Designing an antibody against a DUF4325 domain-containing protein

The site on this target, a DUF4325 domain-containing protein from Gammaproteobacteria, poses a problem of mixed chemistry. Its helices set glutamates beside lysines and arginine, with a few hydrophobic side chains among them and polar loops at the edges. A binder has to cover this surface without stranding charges that water would otherwise satisfy.

Target sequence: MSYINVAKEFSRTPFGRDEHDGPNNGTRFRKERLLPELRKNQGREAVVTVDFNGIALVIGSSFFEEAFGGLVRIEHYNKEELLRKLKIIARTPIYEIQIKKFISEADTENR

Starting antibody Fv: VH: QVQLQQSDAELVKPGASVKISCKASGYTNKFYDMHWVKQKPEQGLEWIGYILPFFGITKYNEKFKGKATLTADKSSSTAYMQLNSLTSEDSAVYFCKMFGDTYWGQGTTLTVSS VL: DIVMTQSQKFMSTSLGNRVSVTCKASQNVYNHVAWFQQKPGQSPKTLIYSASTRASGVPDRFTGSGSGTDFTLTINNVQSEDLAEYFCQQYYSSPHTFGGGTKLEIK

Co-folded model of the target and the binder:
């Protein structure tokens, strides 16, 4: 089982989509944190846990769409597999809802 | 392990509609998707579409748009497929399945009498 | 539509042997391939998804391999209960399409 503590391992202030928005953006989180853990567990029924406790500010939807929707749009992961493989820990249920919505809505044709 | 229980076989007249159910049990929090598959006797498998119940997102094989309507009830972990304007070409066994799960529904046989 | 081709409709083997069922996609489907087993009069069962991940309860003598366009289901130490039809499916692009099937027999 893989575990990512966002506040400790990435940033307490995740924000935006890419480098134009700042250093702690969704593209960087996807590439540097999500992909390595997902690749470790490829070919297995293993869960990747993403823990958002300890975040300093509310995380915007652009960060979630780029980080998690980008797994489908850009990285070509299957959305049903991701819904089963990703466990979201946060003090609010809204983060899990937004993340799963973006995965569910994403299109592998870069939409 | 998830178990998928489908509704009973149906015998219907041409032009009618039918609603086939598929109830998931045995797992908590696993009702993220439901796919529907058609199989006519001694023929291959045909994907009809899916529903992602949490947000009601559907995708259809273009061949089945207008024929099939997929819905779900999250509180009962039940998916539904309605088939409209039935003809003899719709006579088949219909299966439900969830992504990555070993066992499919037991199948629902639909017979459209001409 | 993406065509999934299983070039052999029938394969014969002996108990204990290794067999490989192949499936070719008409275009890149990444690892979005599943393998199913269907015995006469039964529902299909999922053996493999994501090209190589075994579904729960599937014996480890079933292995999946490949990516892109060329996929293989390998059955090691074939047992009598493995006599069935095997289908591949791509689920990368709508419509999700199945191969035509390969029937495995024992001589």
């Amino acid at each position: 089982m893989s575990y990512i503590n966002v506040a400790k391992e990435f940033s307490r202030t995740p924000f935006g989509r890419d480098e134009h928005d700042g250093p702690n953006n969704g593209t960087r989180f996807r590439k540097e944190r999500l992909l390595p853990e997902l690749r470790k567990n490829q070919g297995r029924e293993a869960v990747v846990t993403v823990d958002f406790n300890g975040i300093a500010l509310v995380i915007g939807s652009s960060f979630f769409e780029e980080a998690f929707g980008g797994l489908v749009r850009i990285e070509h992961y299957n959305k049903e597999e991701l819904l089963r493989k990703l466990k979201i820990i946060a003090r609010t249920p809204i983060y899990e809802i937004q993340i799963k919505k973006f995965i569910s809505e994403a299109d592998t044709e870069n939409r | 392990q998830v178990q998928l229980q489908q509704s009973d076989a149906e015998l219907v007249k041409p032009g009618a509609s039918v609603k086939i159910s598929c109830k998931a049990s045995g797992y908590t929090n696993k009702f993220y998707d439901m796919h529907w598959v058609k199989q006519k006797p001694e023929q291959g498998l045909e994907w009809i579409g899916y529903i992602l119940p949490f947000f009601g997102i559907t995708k259809y094989n273009e061949k089945f748009k207008g024929k099939a309507t997929l819905t779900a009830d999250k509180s009962s972990s039940t998916a539904y497929m309605q088939l409209n304007s039935l003809t003899s070409e719709d006579s088949a066994v219909y299966f439900c399945k969830m992504f990555g799960d070993t066992y499919w529904g037991q199948g629902t046989t639909l017979t459209v009498s001409s | 539509d993406i065509v999934m081709t299983q070039s052999q409709k029938f394969m014969s083997t002996s108990l204990g042997n290794r067999v490989s069922v192949t499936c070719k996609a008409s275009q890149n489907v990444y690892n979005h391939v599943a393998w199913f087993q269907q015995k006469p009069g039964q529902s299909p069962k999922t053996l493999i998804y994501s090209a190589s991940t075994r579904a729960s309860g599937v014996p480890d003598r079933f292995t999946g391999s490949g990516s892109g366009t060329d996929f293989t289901l390998t059955i090691n130490n074939v047992q009598s209960e493995d006599l069935a039809e095997y289908f591949c499916q791509q689920y990368y692009s709508s419509p999700h399409t199945f191969g035509g099937g390969t029937k495995l027999e024992i001589k």

Numbering runs sequentially along each chain and follows no antibody scheme. Every structure and outcome here comes from computation, and no affinity has been measured. Each variant makes one or more swaps in the template, meaning the best design so far, and is compared with it.

1. Briefly, what does heavy-chain F99->N do to predicted binding? It impairs it severely. In the template, this CDR-H3 ring lies against target N78, E80 and E81, and its backbone hydrogen-bonds to target R84. The variant cannot be placed reliably, probably because a small, polar asparagine cannot cover the same surface. The starting design remains the template.

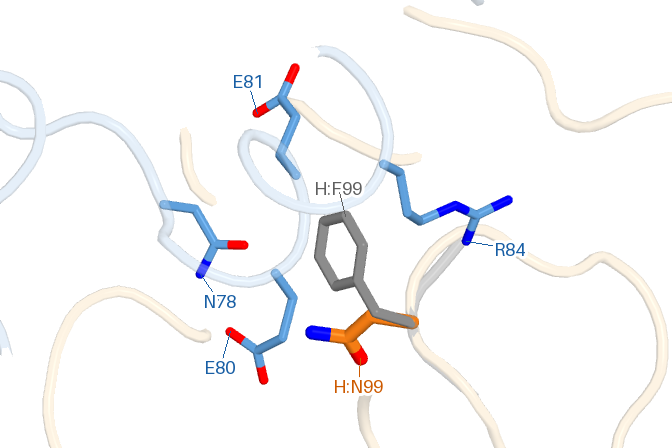
Heavy-chain F99->N is laid onto the template's pose near target N78, E80, E81 and R84, with the old side chain gray, the new one orange and target residues blue. Here and below, any dashes link polar atoms that lie close in one sampled model; the text goes by what most predictions agree on, which may be fewer bonds.

2. Does light-chain Y49->E/S93->G weaken the predicted interaction? Yes, greatly, and the pair is dropped. Framework residue Y49 hydrogen-bonds to target E45, while S93 in CDR-L3 only grazes target E109. No dependable binding mode emerges for the variant. Facing one glutamate with another is the likelier problem, though the swaps are not separated.

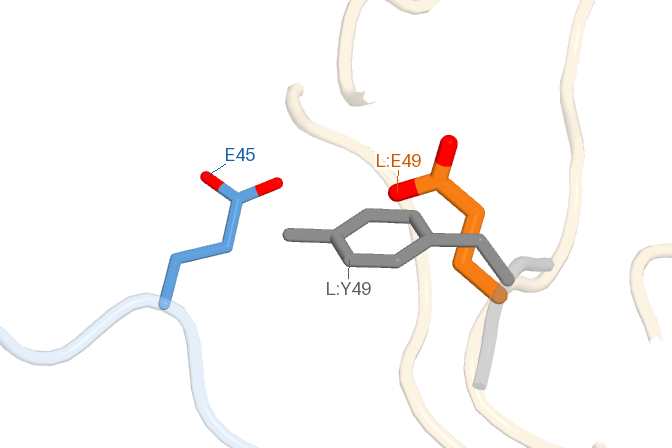
Light-chain Y49->E is laid onto the template's pose beside target E45.

3. Compared with the template, does heavy-chain Y32->D/light-chain H32->Y have improved predicted binding? No, it declines sharply, and neither swap stays. Heavy-chain Y32 in CDR-H1 rests on target L83 and R84 and hydrogen-bonds to target K100. Light-chain H32 in CDR-L1 bonds to the backbone of target H76 and touches target N78. The variant's placement is uncertain; aspartate may suit the leucine poorly, or tyrosine may crowd the loop.

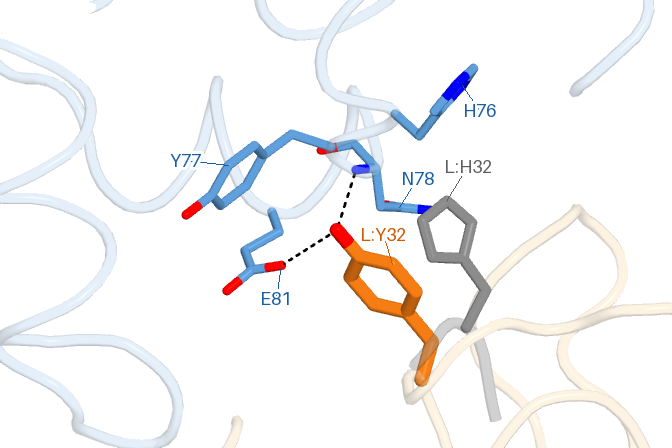
Light-chain H32->Y is shown with target H76, Y77, N78 and E81.

4. Does heavy-chain Y50->F improve predicted binding? No, it makes it much worse, and the tyrosine stays. This CDR-H2 residue only brushes target K79 and E80, yet removing its hydroxyl leaves no trustworthy model of the complex. Such light contact does not explain so large an effect.

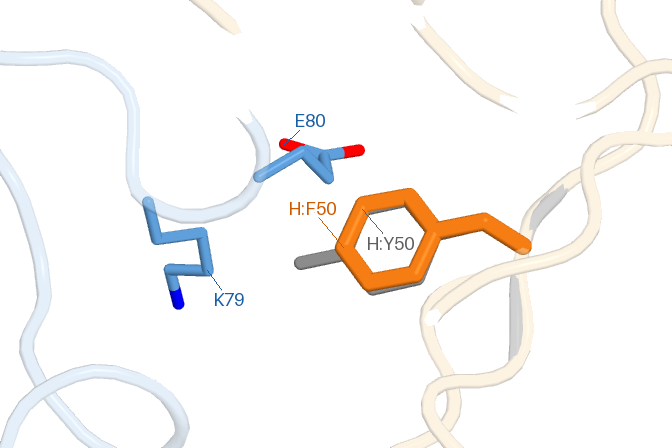
Heavy-chain Y50->F is laid onto the template's pose near target K79 and E80.

5. Is the heavy-chain I57->Y/light-chain Y30->H variant predicted to lose affinity? Yes, a great deal, so the template stands. I57 in CDR-H2 sits against target S104 and E105, and Y30 in CDR-L1 leans on target H76. The variant finds no convincing fit. One side chain grows while the other shrinks, and either could disturb the packing.

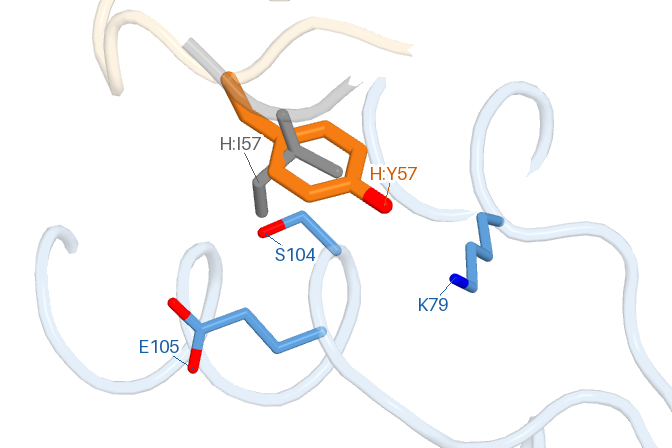
Heavy-chain I57->Y is shown with target K79, S104 and E105.

6. Does light-chain Y30->E/A55->N leave predicted affinity intact? No, it drops steeply, and both swaps are discarded. Glutamate replaces the ring lying against target H76 with a flexible, charged side chain, while A55 in CDR-L2 has no lasting contact to lose. With no reliable structure for the variant, an indirect effect of the asparagine cannot be excluded.

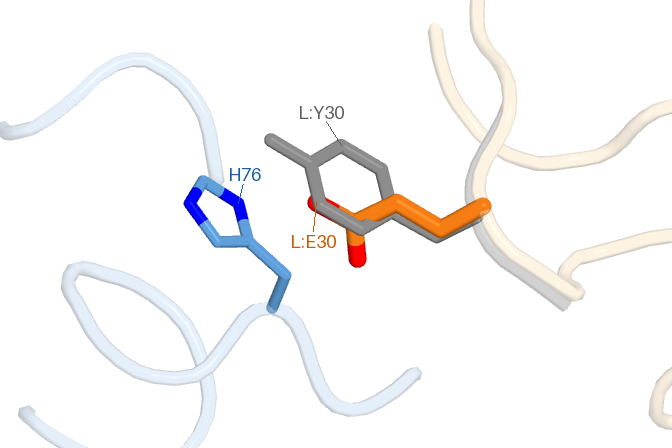
Light-chain Y30->E is laid onto the template's pose beside target H76.

7. Briefly, what does light-chain T53->G do to predicted binding? It impairs it, and the threonine stays. T53 in CDR-L2 rests against target G43, whereas glycine keeps no steady contact. The hydrogen bond from light-chain Y49 to target E45 also disappears, as does the salt bridge from heavy-chain D101 to target R84. This suggests that a small edge contact helps seat the wider interface.

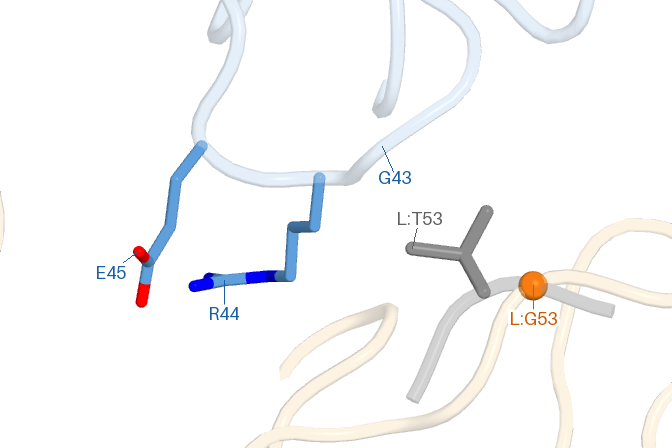
Light-chain T53->G is shown with target G43, R44 and E45.

8. Does heavy-chain F55->L/light-chain T53->I weaken the predicted interaction? Yes, drastically, and neither is kept. F55 in CDR-H2 covers target I97, K100 and K101, where a flat ring suits both the isoleucine and the lysines' hydrocarbon stems. The variant has no well-defined position on the target. Leucine may cover too little, or isoleucine may sit badly by target G43.

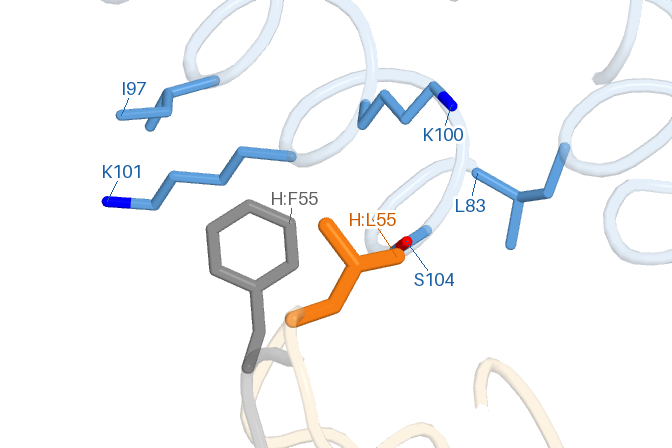
Heavy-chain F55->L is laid onto the template's pose among target L83, I97, K100, K101 and S104.

9. Against the template, does heavy-chain Y50->F/D101->S have improved predicted binding? No, it falls a long way, and the template is unchanged. Serine cannot form the salt bridge that D101 in CDR-H3 makes with target R84, and the complex cannot be modelled with confidence. However, Y50->F does as much alone, so this says little about the bridge's value.

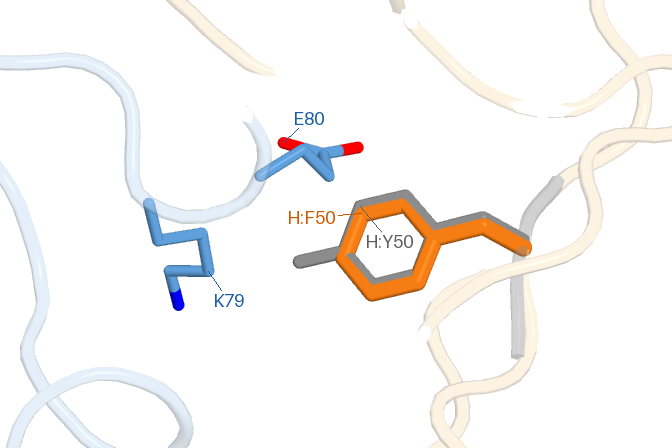
Heavy-chain Y50->F is laid onto the template's pose next to target K79 and E80.

10. Does heavy-chain I57->Y improve predicted binding? No, it makes it far worse, and the isoleucine stays. Again there is no credible placement, so this swap suffices to account for the result of variant 5. The space against target S104 and E105 seems to suit a compact, branched side chain better than a long ring.

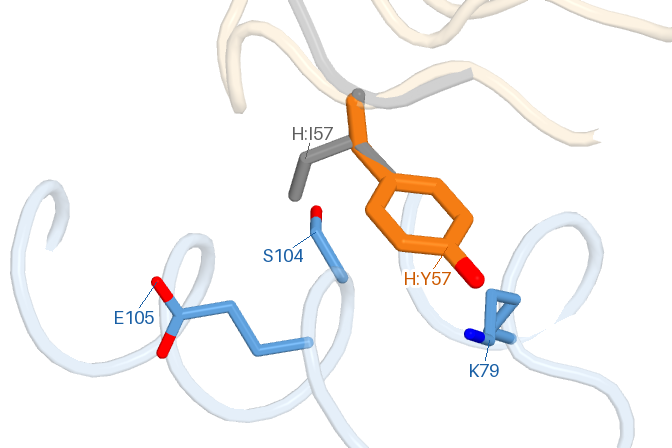
Heavy-chain I57->Y is laid onto the template's pose near target K79, S104 and E105.

11. Is the heavy-chain Y32->L/D101->E variant predicted to lose affinity? No, it gains affinity and becomes the template. Leucine keeps the tyrosine's packing against target L83 and R84 but gives up the hydrogen bond to target K100. E101 makes no steady contact, and the backbone of heavy-chain F99 loses its bond to target R84, although heavy-chain D33 now forms a salt bridge with that arginine. These contacts do not clearly explain the gain, and neither swap can be credited alone.

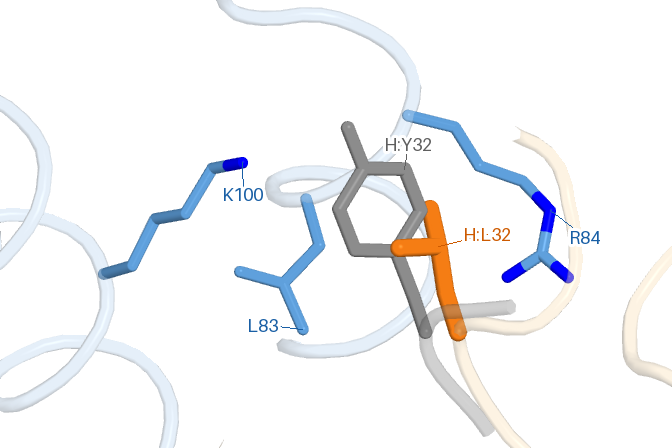
Heavy-chain Y32->L is shown with target L83, R84 and K100.

12. Does heavy-chain Y50->I/light-chain R54->S leave predicted affinity intact? No, it drops, and the pair is set aside. Isoleucine presses on target E80, which the tyrosine only brushed, and S54 in CDR-L2 skims target E45, where the arginine had no steady contact. Light-chain T53 gains target R44, but heavy-chain L52 leaves target S104 and heavy-chain F55 trades target I97 for S104. Both replacements for Y50 lack its hydroxyl, which may matter beside these charged residues.

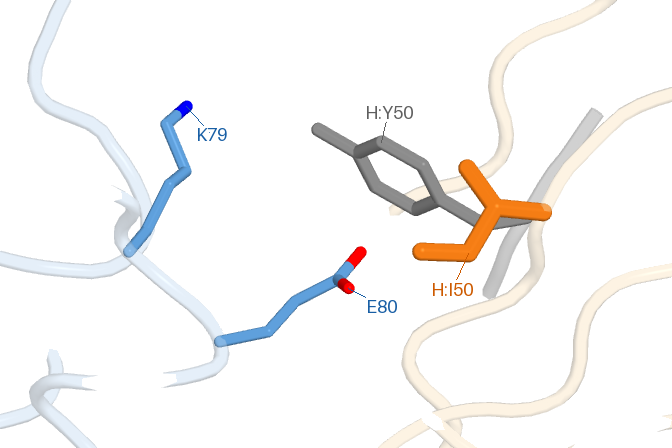
Heavy-chain Y50->I is shown with target K79 and E80.

13. Briefly, what does heavy-chain D33->R/F99->D do to predicted binding? It impairs it badly, and both are rejected. D33 in CDR-H1 lies close to the like-charged target E80 while pairing with target R84. Arginine reverses both relationships, and D99 puts an acid where a ring covered target E80 and E81. No reliable complex results. Losing F99 could be enough, given variant 1.

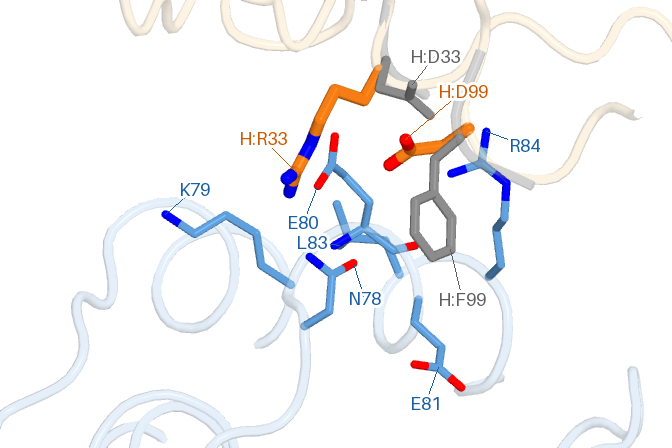
Heavy-chain D33->R/F99->D is laid onto the template's pose near target N78, K79, E80, E81, L83 and R84.

14. Does heavy-chain D33->F weaken the predicted interaction? No, the interaction tightens, and this variant becomes the template. Phenylalanine gives up the salt bridge to target R84 but removes the charge beside target E80, and spreads over target K79, E80, L83 and S104. Nearby, heavy-chain N29 gains a hydrogen bond to the backbone of target L83, and heavy-chain F31 settles onto target L83 and E96. Heavy-chain L32 loses its hold on target L83 and R84, and heavy-chain L52 leaves target S104. Less repulsion and broader packing probably outweigh the losses.

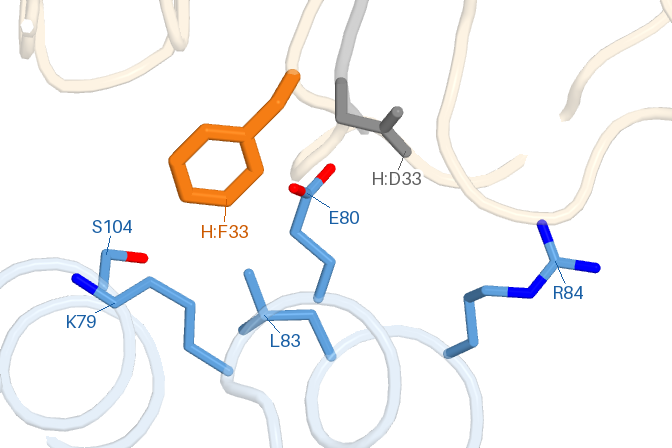
Heavy-chain D33->F is shown with target K79, E80, L83, R84 and S104.

15. Compared with the template, does heavy-chain F33->Y/light-chain Y30->I have improved predicted binding? No, it is on a par, so the template stays. Y33 still covers target K79, E80 and L83, though not S104. I30 only grazes target H76, losing the tyrosine's packing and hydrogen bond there. Both swaps appear tolerated, unless their effects cancel.

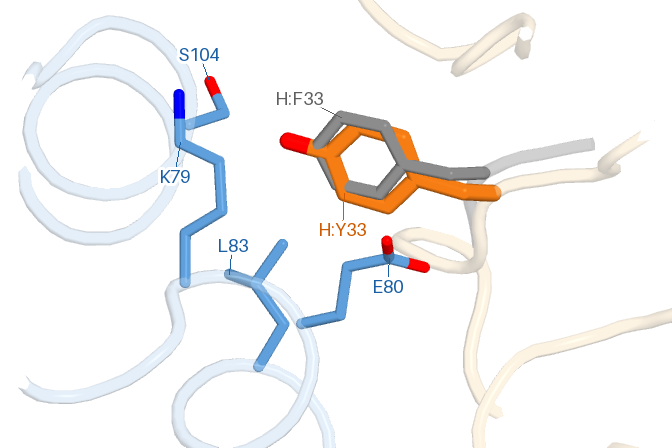
Heavy-chain F33->Y is shown with target K79, E80, L83 and S104.

16. Does heavy-chain N29->D improve predicted binding? No, it is roughly neutral and is not carried forward. Asparagine in CDR-H1 hydrogen-bonds to the backbone of target L83, whereas aspartate, lacking the amide donor, makes only faint contact. That bond seems to contribute little.

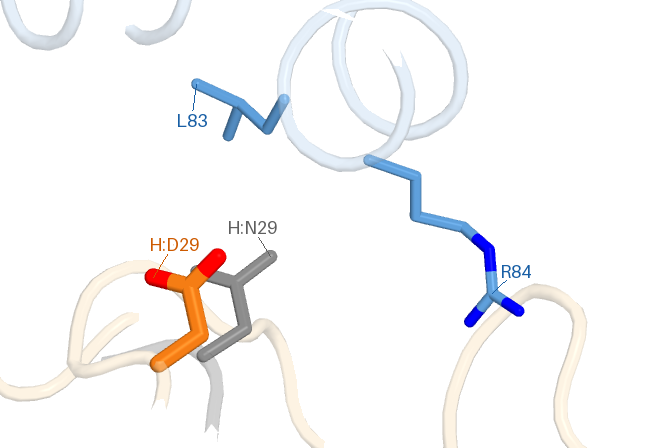
Heavy-chain N29->D is shown with target L83 and R84.

17. Is the heavy-chain F31->T variant predicted to lose affinity? Yes, heavily, and the phenylalanine stays. This CDR-H1 ring spans target L83, E96 and K100, and the variant cannot be positioned with any certainty. Threonine is probably too short and polar to fill that space.

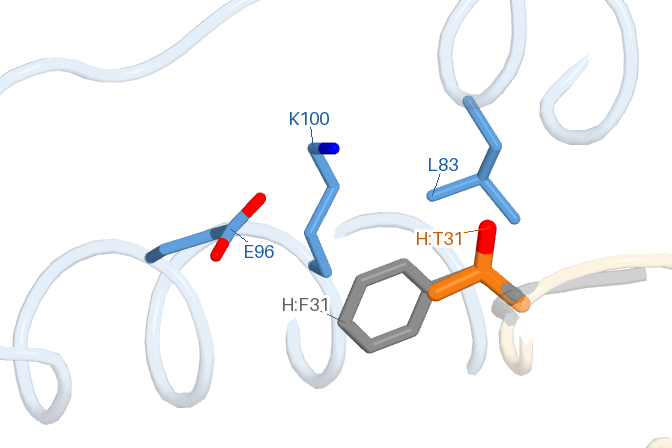
Heavy-chain F31->T is laid onto the template's pose among target L83, E96 and K100.

18. Does heavy-chain F55->R/light-chain Q27->T leave predicted affinity intact? No, it plunges, and neither swap is kept. F55 lies across target I97, K100, K101 and S104, while Q27 in CDR-L1 has no steady contact. The variant yields no dependable structure. A positive charge beside the lysines is the likelier cause, though it is not tested alone.

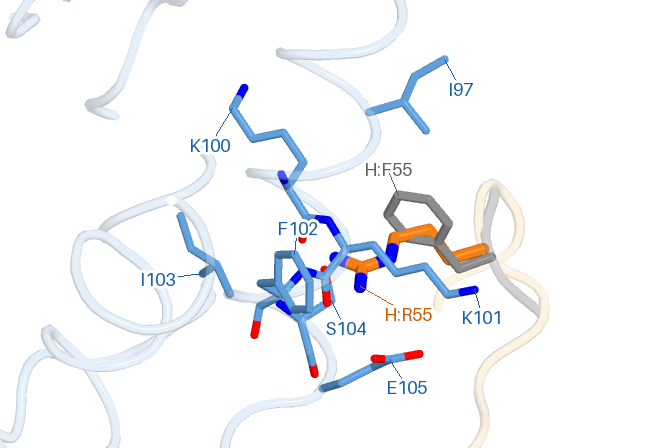
Heavy-chain F55->R is laid onto the template's pose near target I97, K100, K101 and S104.

The best design overall is variant 14, carrying heavy-chain Y32->L/D33->F/D101->E. Its predicted binding is far better than the starting design's, and its interface is modelled with confidence.

Final sequence: VH: QVQLQQSDAELVKPGASVKISCKASGYTNKFLFMHWVKQKPEQGLEWIGYILPFFGITKYNEKFKGKATLTADKSSSTAYMQLNSLTSEDSAVYFCKMFGETYWGQGTTLTVSS VL: DIVMTQSQKFMSTSLGNRVSVTCKASQNVYNHVAWFQQKPGQSPKTLIYSASTRASGVPDRFTGSGSGTDFTLTINNVQSEDLAEYFCQQYYSSPHTFGGGTKLEIK

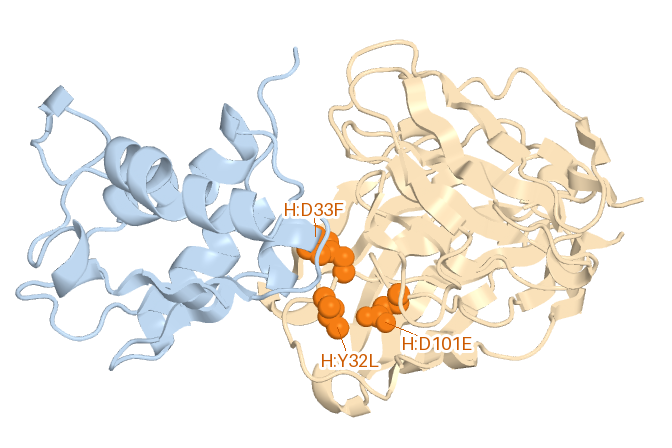
The final complex shows the target in pale blue, the binder in pale orange and the side chains that differ from the start as orange spheres.

What does this target want from a binder? The predictions favor aromatic rings over its helices, covering the hydrophobic residues and the stems of the charged ones. Heavy-chain F31 spans target L83, E96 and K100, and heavy-chain F99 covers target N78, E80, E81 and R84; a small polar replacement for either is very costly. Heavy-chain position 33 prefers phenylalanine to an acid beside target E80, and tyrosine appears acceptable. Heavy-chain F55 over target I97 and the lysines also looks worth keeping, although it is only changed alongside other swaps.

Around these rings, the final model has matched polar partners. Heavy-chain H35 hydrogen-bonds to target E80, while heavy-chain K59 and E101 form salt bridges with target D107 and R84. Light-chain Y49 bonds to target E45, light-chain S50 to target E81, and light-chain Y30, H32 and Y92 to the target loop at H76. These contacts are not tested singly.

The predictions also favor keeping tyrosine at heavy-chain 50, a compact isoleucine at heavy-chain 57 and threonine at light-chain 53. They argue against shrinking the central rings, placing like charges together, or assuming that a residue with little contact is free to change.